# Nanobody substitutions against a DUF1840 domain-containing protein

The target is a DUF1840 domain-containing protein from Pseudomonadota.

Target sequence: MLVKFISSETGELMMFAEVAHQLLAAVGKQGTVRGTFTVEEMLPAAKALKAAVERGEAPPSRDEEEESEKEKPVALGQRAWPFIDMLERTAQGGSRANIIWQATREF

Starting nanobody, numbered sequentially along the chain: QLQLVESGGGLVQAGGSLRLSCTASGSLENSGWFRQGPGKEREFVAVITAVAGSTYYVDSVKGRFTISRDNAKNTLYLQMNSLKSEDTAVYYCAAFVVVNGRYVTYWGKGTRVTVSS

Folding the sequences together gives this model.
């Protein structure tokens, strides 16, 4: 399943739901069918992700009791930098800037 | 479509140095290096940002590796000093760009670095 992130300022970023879940969990958000980042949330989220990537860790995981078989720390690292860029560039868009995500189901 | 070609890999003794280059067919913007060691998944090594030129490194290479970019030549560099056997990997250049309102990641084919003890 793919999750689409859409920035009002830059564009779209697609990723697998497993990767999207890990990125959102790292910044305290859940894999809902739709969600958003407010401008105020974007720079703190970017900082948290940068720190996790520099430690060589996957973003802080949720409970690993899920049945997901995909373990892709490298895939997560590959998506983290475009996502960090989206957060930082969108944060510069003023009080009306936002990021939303869309999925077909909870993830 | 952006093309990336890495060079500068090779065999080196522990404690030695290598400089990797990545030549791009266009603007690199946000770009970086990733590596894949034997039996491992591809991991982040270093990134340099488009506007500010800020640099970020995985902790295991801080103080030893330096990323830099020459925008006039569309070339990304990785200076690797004090090399260790754990640095043995295929090193990949990556560029993160927005094309027609979408984020796209371009990858090179990689250059092999082998650090012997």
């Amino acid at each position: 399943m793919l999750v689409k992130f859409i920035s009002s300022e830059t564009g779209e970023l697609m990723m697998f739901a497993e990767v999207a879940h890990q990125l959102l969990a790292a910044v305290g958000k859940q894999g809902t069918v739709r969600g958003t980042f407010t401008v105020e949330e974007m720079l703190p989220a970017a900082k948290a992700l940068k720190a996790a990537v520099e430690r060589g860790e996957a973003p802080p995981s949720r409970d690993e009791e899920e049945e997901s078989e995909k373990e892709k720390p490298v895939a997560l690292g590959q998506r983290a930098w475009p996502f960090i860029d989206m957060l930082e560039r969108t944060a510069q868009g003023g009080s009306r800037a936002n990021i939303i995500w869309q999925a077909t189901r909870e993830f | 479509q952006l093309q990336l070609v890495e060079s500068g890999g090779g065999l080196v003794q522990a404690g030695g140095s290598l400089r990797l280059s990545c030549t791009a067919s266009g603007s690199l913007e946000n770009s970086g290096w990733f590596r894949q060691g034997p039996g491992k998944e591809r991991e982040f090594v270093a990134v340099i940002t488009a506007v500010a030129g800020s640099t970020y490194y995985v902790d295991s290479v801080k103080g030893r590796f330096t990323i830099s970019r020459d925008n006039a030549k569309n070339t990304l560099y990785l200076q690797m000093n004090s090399l260790k056997s754990e640095d043995t990997a295929v090193y990949y250049c990556a560029a993160f760009v927005v094309v027609n309102g979408r984020y796209v990641t371009y990858w090179g084919k990689g250059t092999r670095v082998t650090v012997s003890s």

Every structure and binding outcome here comes from computation, and none from measurement.

## 1. Position 56

What happens if we substitute Y to D at position 56 of the binder?

Result: The modelled interaction gets much weaker. Y56 hydrogen-bonds to the target's K50 and lies against its K50, E54 and W81, whereas the D56 variant cannot be placed reliably. Losing the ring and bringing a negative charge near E54 may both hurt. We keep the starting design.

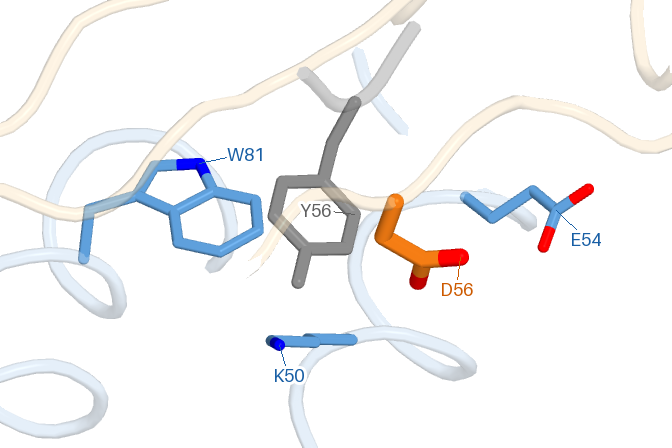
Y to D at position 56, with the old side chain gray, the new one orange, and target K50, E54 and W81 blue. These views use one predicted model apiece and draw its polar contacts as dashes; the text counts only contacts that most of the models share.

## 2. Position 103

How does the binder fare with L in place of Y at position 103?

Result: It has a far weaker modelled interaction. Y103 hydrogen-bonds to target T10 and D85, pairs backbones with E12, and touches G11, L13, P82 and M86. Leucine leaves the docking uncertain, plausibly because it offers neither a broad ring nor a hydroxyl. Y103 stays.

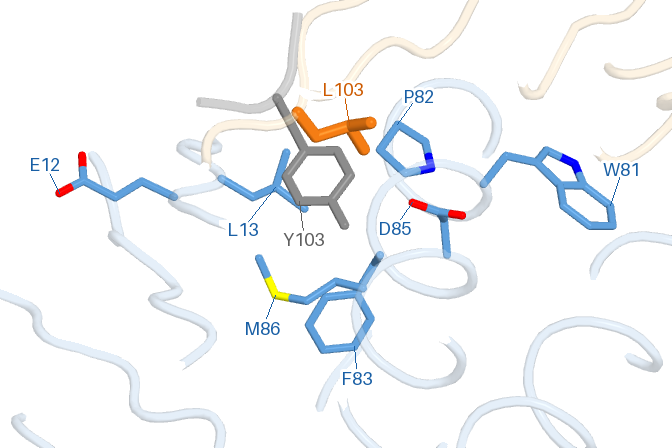
Y to L at position 103, laid onto the earlier pose near target L13, P82, D85 and M86.

## 3. Position 101

What would you expect from G to S at position 101?

Result: The modelled interaction weakens sharply. G101 makes a backbone hydrogen bond with target E12, and with serine no dependable arrangement emerges. Serine has the same backbone groups, so the loop may need glycine's flexibility or its tiny size. We retain G101.

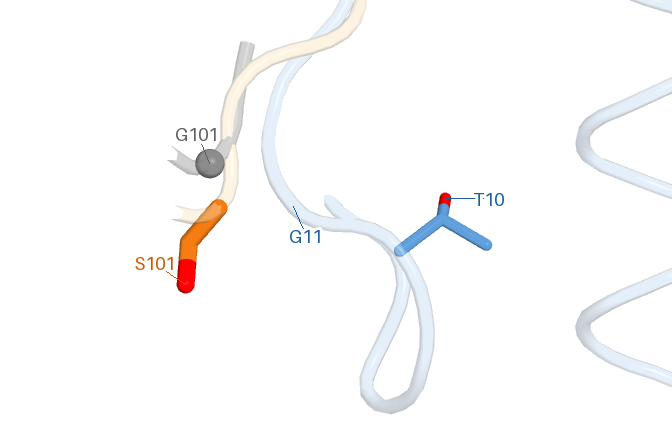
G to S at position 101, beside target T10 and G11.

## 4. Position 30

Does it matter if we exchange polar side chains, N to S at position 30?

Result: The modelled interaction gets much stronger. Both residues hydrogen-bond to target D85, but elsewhere the binder's V51 now meets target R89, and its V98 meets target T10. Serine may let neighbouring loops settle against the target. This becomes the best design so far.

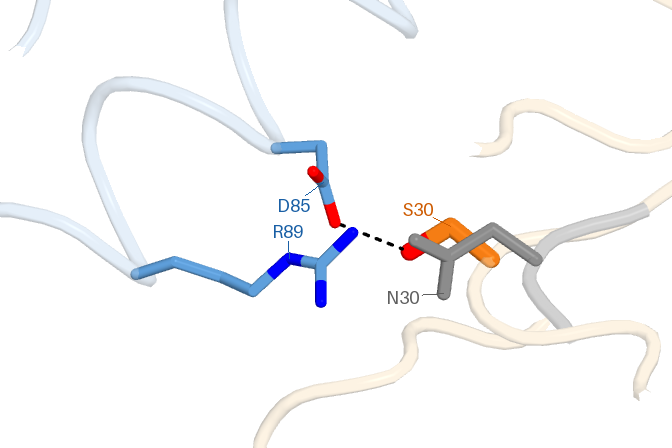
N to S at position 30, with target D85 and R89.

## 5. Position 47

With S30 carried forward, what does V to A at position 47 do?

Result: It makes the modelled interaction much weaker. Valine and alanine both touch target W81, so the contacts alone do not explain the drop. Perhaps alanine's lone methyl covers too little of that large ring. V47 remains.

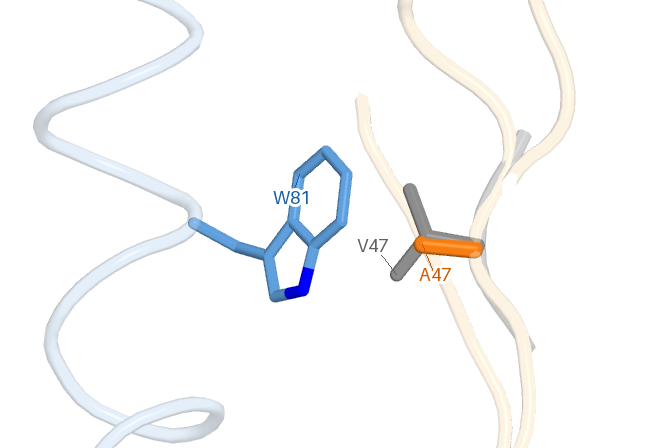
V to A at position 47, next to target W81.

## 6. Position 98

Which way do things move with V to P at position 98?

Result: The modelled interaction becomes far weaker. Proline keeps valine's contact with target T10 and adds R89, but the binder shifts. Its F44 leaves target V53 and W81 for Q78, its F34 loses Q78, and its Y56 picks up V53. Proline's constrained backbone may reshape the loop and unsettle distant packing. We keep V98.

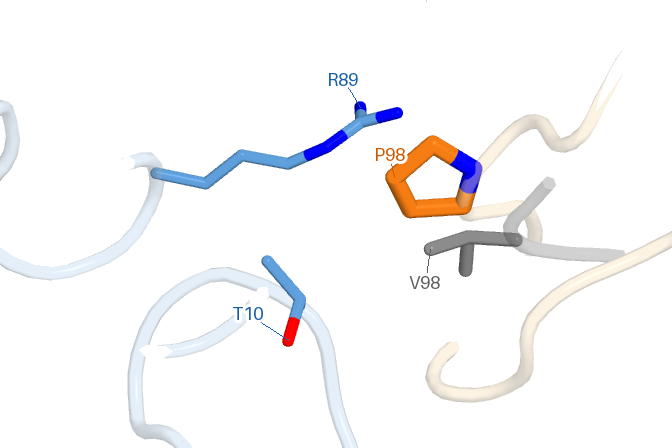
V to P at position 98, with target T10 and R89.

## 7. Position 96

What if a ring becomes a flexible chain, F to M at position 96?

Result: The modelled interaction is about unchanged. Methionine preserves the packing against target W81 and P82 and also reaches D85, while binder A94 gains W81. However, binder F44 loses W81, S30 and Y56 lose their hydrogen bonds, and D59 sits near the like charge of target E54. Gains and losses may cancel, and F96 stays.

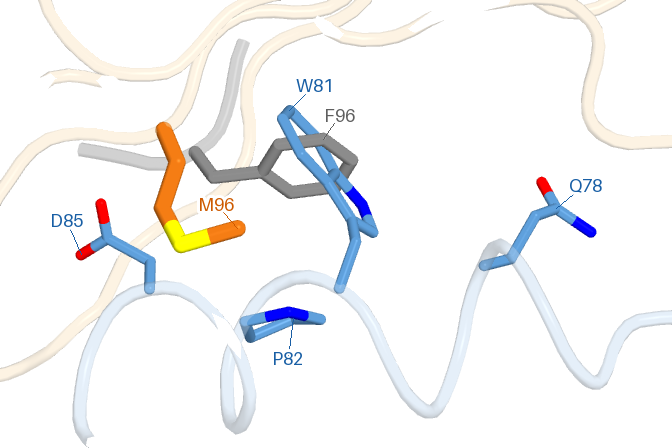
F to M at position 96, among target Q78, W81, P82 and D85.

## 8. Position 103

How about a positive charge, with Y to K at position 103?

Result: A much weaker modelled interaction follows, with no trustworthy placement of the binder. Lysine could in principle pair with target D85, but it probably cannot replace tyrosine's mix of hydrogen bonding and packing against target L13, P82 and M86. We leave Y103 in place.

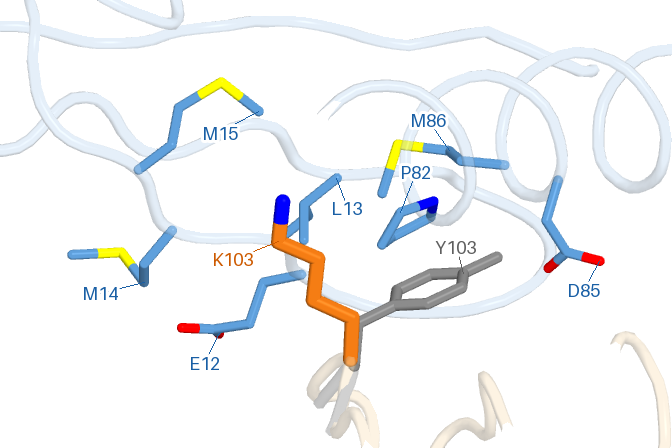
Y to K at position 103, laid onto the earlier pose near target E12, L13, D85 and M86.

## 9. Position 30

What do you predict for S to R at position 30?

Result: The modelled interaction holds roughly steady. Arginine replaces serine's hydrogen bond to target D85 with packing and a salt bridge. It also approaches the positive target R89, which loses its contacts with binder E29 and V51. A long side chain apparently fits here, but its charge may cost as much as it earns. S30 stays.

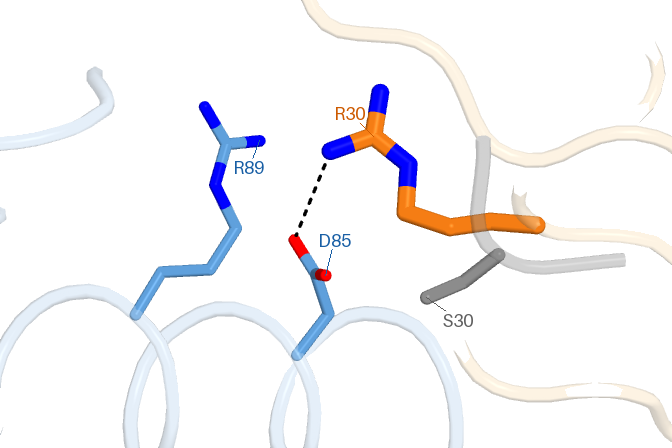
S to R at position 30, beside target D85 and R89.

## 10. Position 103

What comes of swapping aromatic residues, Y to F at position 103?

Result: The modelled interaction gets far weaker, and the binder's position becomes uncertain. Phenylalanine lacks only the hydroxyl, which suggests that tyrosine's hydrogen bonds to target T10, D85 and the M86 backbone are central to this interface. We keep Y103.

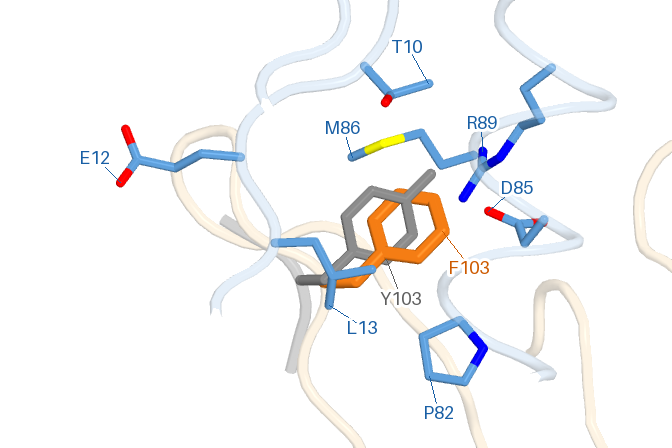
Y to F at position 103, laid onto the earlier pose near target T10, D85 and M86.

## 11. Position 29

Where does E to G at position 29 take us?

Result: The modelled interaction gets stronger. E29 forms a salt bridge with target R89, while glycine makes no lasting contact, so the contacts do not account for the gain. An exposed salt bridge can be worth little, and glycine may relax the loop. G29 joins S30 in the best design so far.

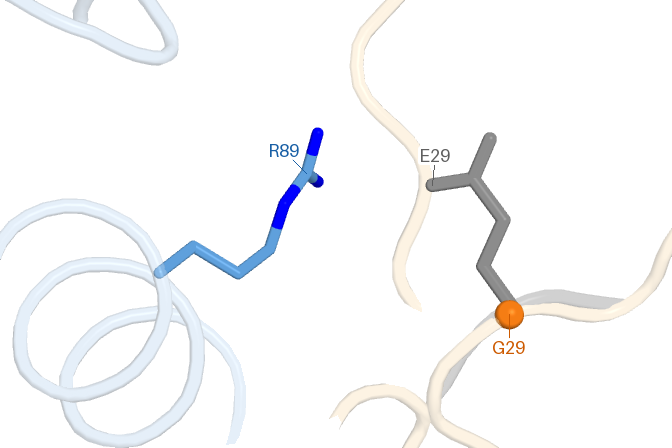
E to G at position 29, with target R89.

## 12. Position 49

What is the effect of T to M at position 49?

Result: This substitution strengthens the modelled interaction. Threonine only grazes target E88, whereas methionine lies against W81, I84 and D85 along the target helix. Binder D59 also gains packing against target E54. The longer, nonpolar chain probably fills space that threonine leaves open. We carry M49 forward.

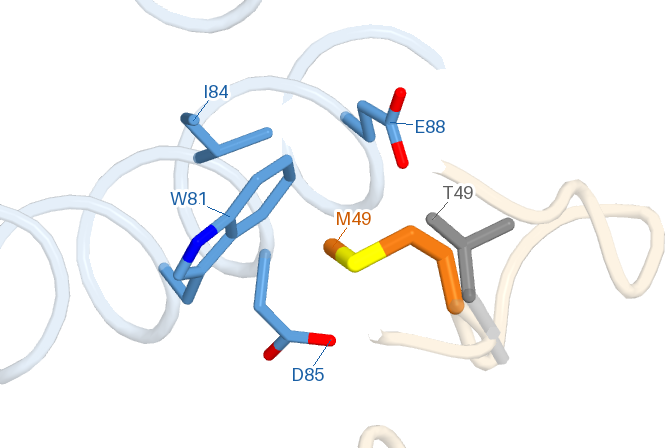
T to M at position 49, with target W81, I84, D85 and E88.

## 13. Position 49

And if we now substitute M to F at position 49?

Result: The modelled interaction weakens greatly. Phenylalanine touches the same target residues, W81, I84 and D85, yet binder S30 loses its packing against D85, and binder V51 parts from target E88 and Q92. The rigid ring may prop the surfaces apart where methionine can bend. M49 stays.

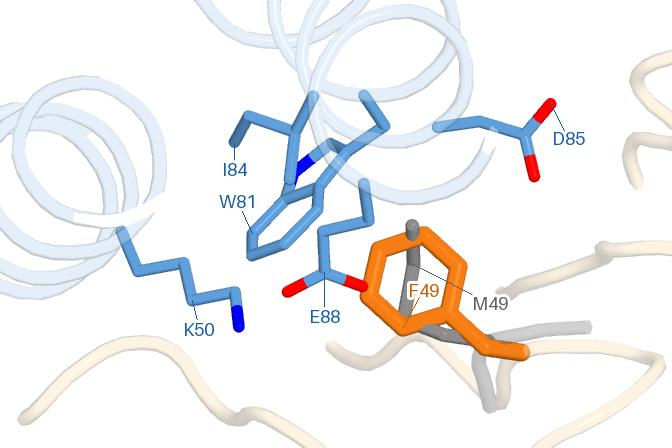
M to F at position 49, near target W81, I84, D85 and E88.

## 14. Position 49

How does M to G at position 49 compare?

Result: Here the modelled interaction is much weaker. Glycine gives up methionine's packing against target W81, I84 and D85. Binder S30 loses its hydrogen bond to D85, and target G77 exchanges binder F34 for F44. This site seems to need a side chain both substantial and pliable, and we retain M49.

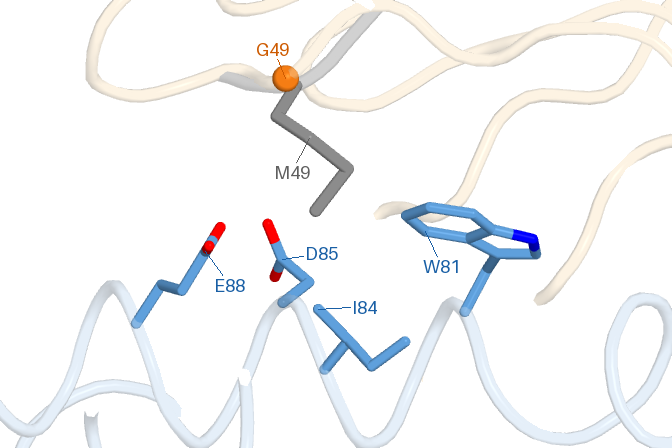
M to G at position 49, with target W81, I84, D85 and E88.

## 15. Position 102

What should we expect from R to H at position 102?

Result: The modelled interaction stays about the same. Arginine rests against target E12 and forms a salt bridge with it, while histidine only brushes it. That charge pair apparently contributes little. The best design so far keeps R102.

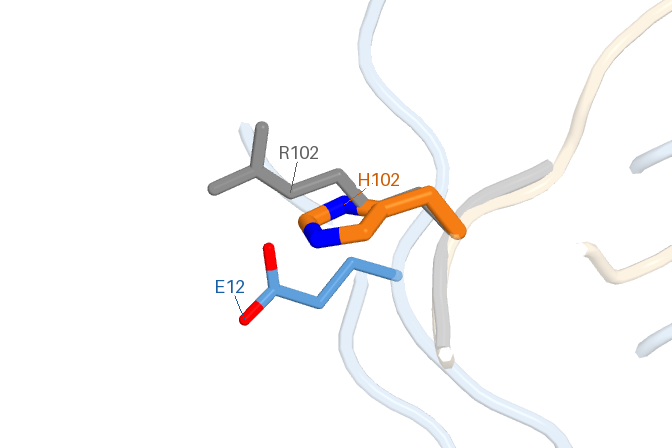
R to H at position 102, beside target E12.

## 16. Position 105

What happens with T to W at position 105?

Result: The modelled interaction turns much weaker. Threonine hardly reaches target R79, while tryptophan presses against target Q78 and P82. Binder F34, F44 and F96 gain contacts, but F34 loses target G77 and S30 loses its packing against target D85. The bulky ring may disturb a better existing fit. T105 stays.

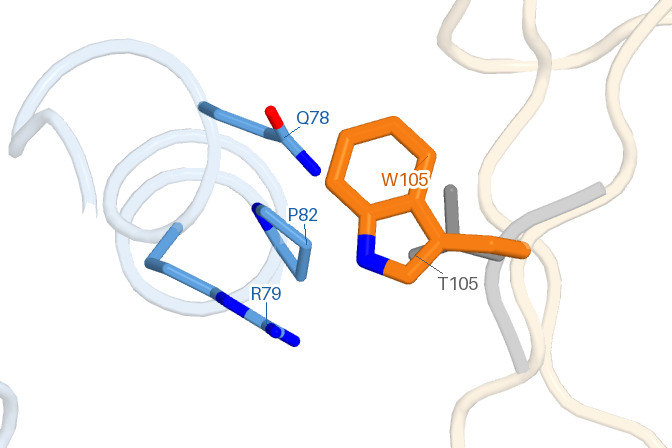
T to W at position 105, with target Q78, R79 and P82.

## The design and its target

The best design overall combines N to S at position 30, E to G at position 29 and T to M at position 49. Its modelled interaction is much stronger than that of the start, and its interface is predicted with confidence.

Final sequence: QLQLVESGGGLVQAGGSLRLSCTASGSLGSSGWFRQGPGKEREFVAVIMAVAGSTYYVDSVKGRFTISRDNAKNTLYLQMNSLKSEDTAVYYCAAFVVVNGRYVTYWGKGTRVTVSS

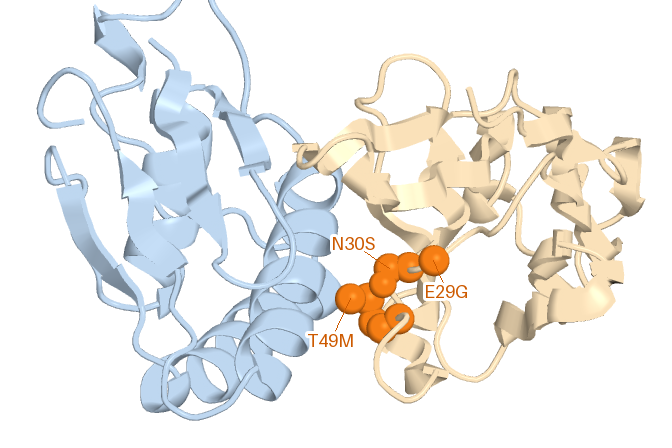
The whole final complex, with the target pale blue, the binder pale orange, and side chains that differ from the start as orange spheres.

So what does this target want? The predictions favor nonpolar cover around its helical W81, supplied by binder F44, V47, M49, Y56 and F96. Methionine does best among the residues tried at position 49, and it is tolerated at 96.

They also favor tyrosine at binder position 103, whose ring and hydroxyl link the target's helix to the region around its E12 strand, with glycine at 101 pairing along that strand. Serine or arginine suits position 30, facing target D85, and glycine is preferred to glutamate at 29.

The substitutions to avoid, by these predictions, are those that strip side-chain bulk from positions 47, 49 or 56, replace G101 or Y103, put proline at 98, or add large rings at 49 or 105. Salt bridges and extra contacts are unreliable guides here, so judge each side chain by how the whole interface fits around it.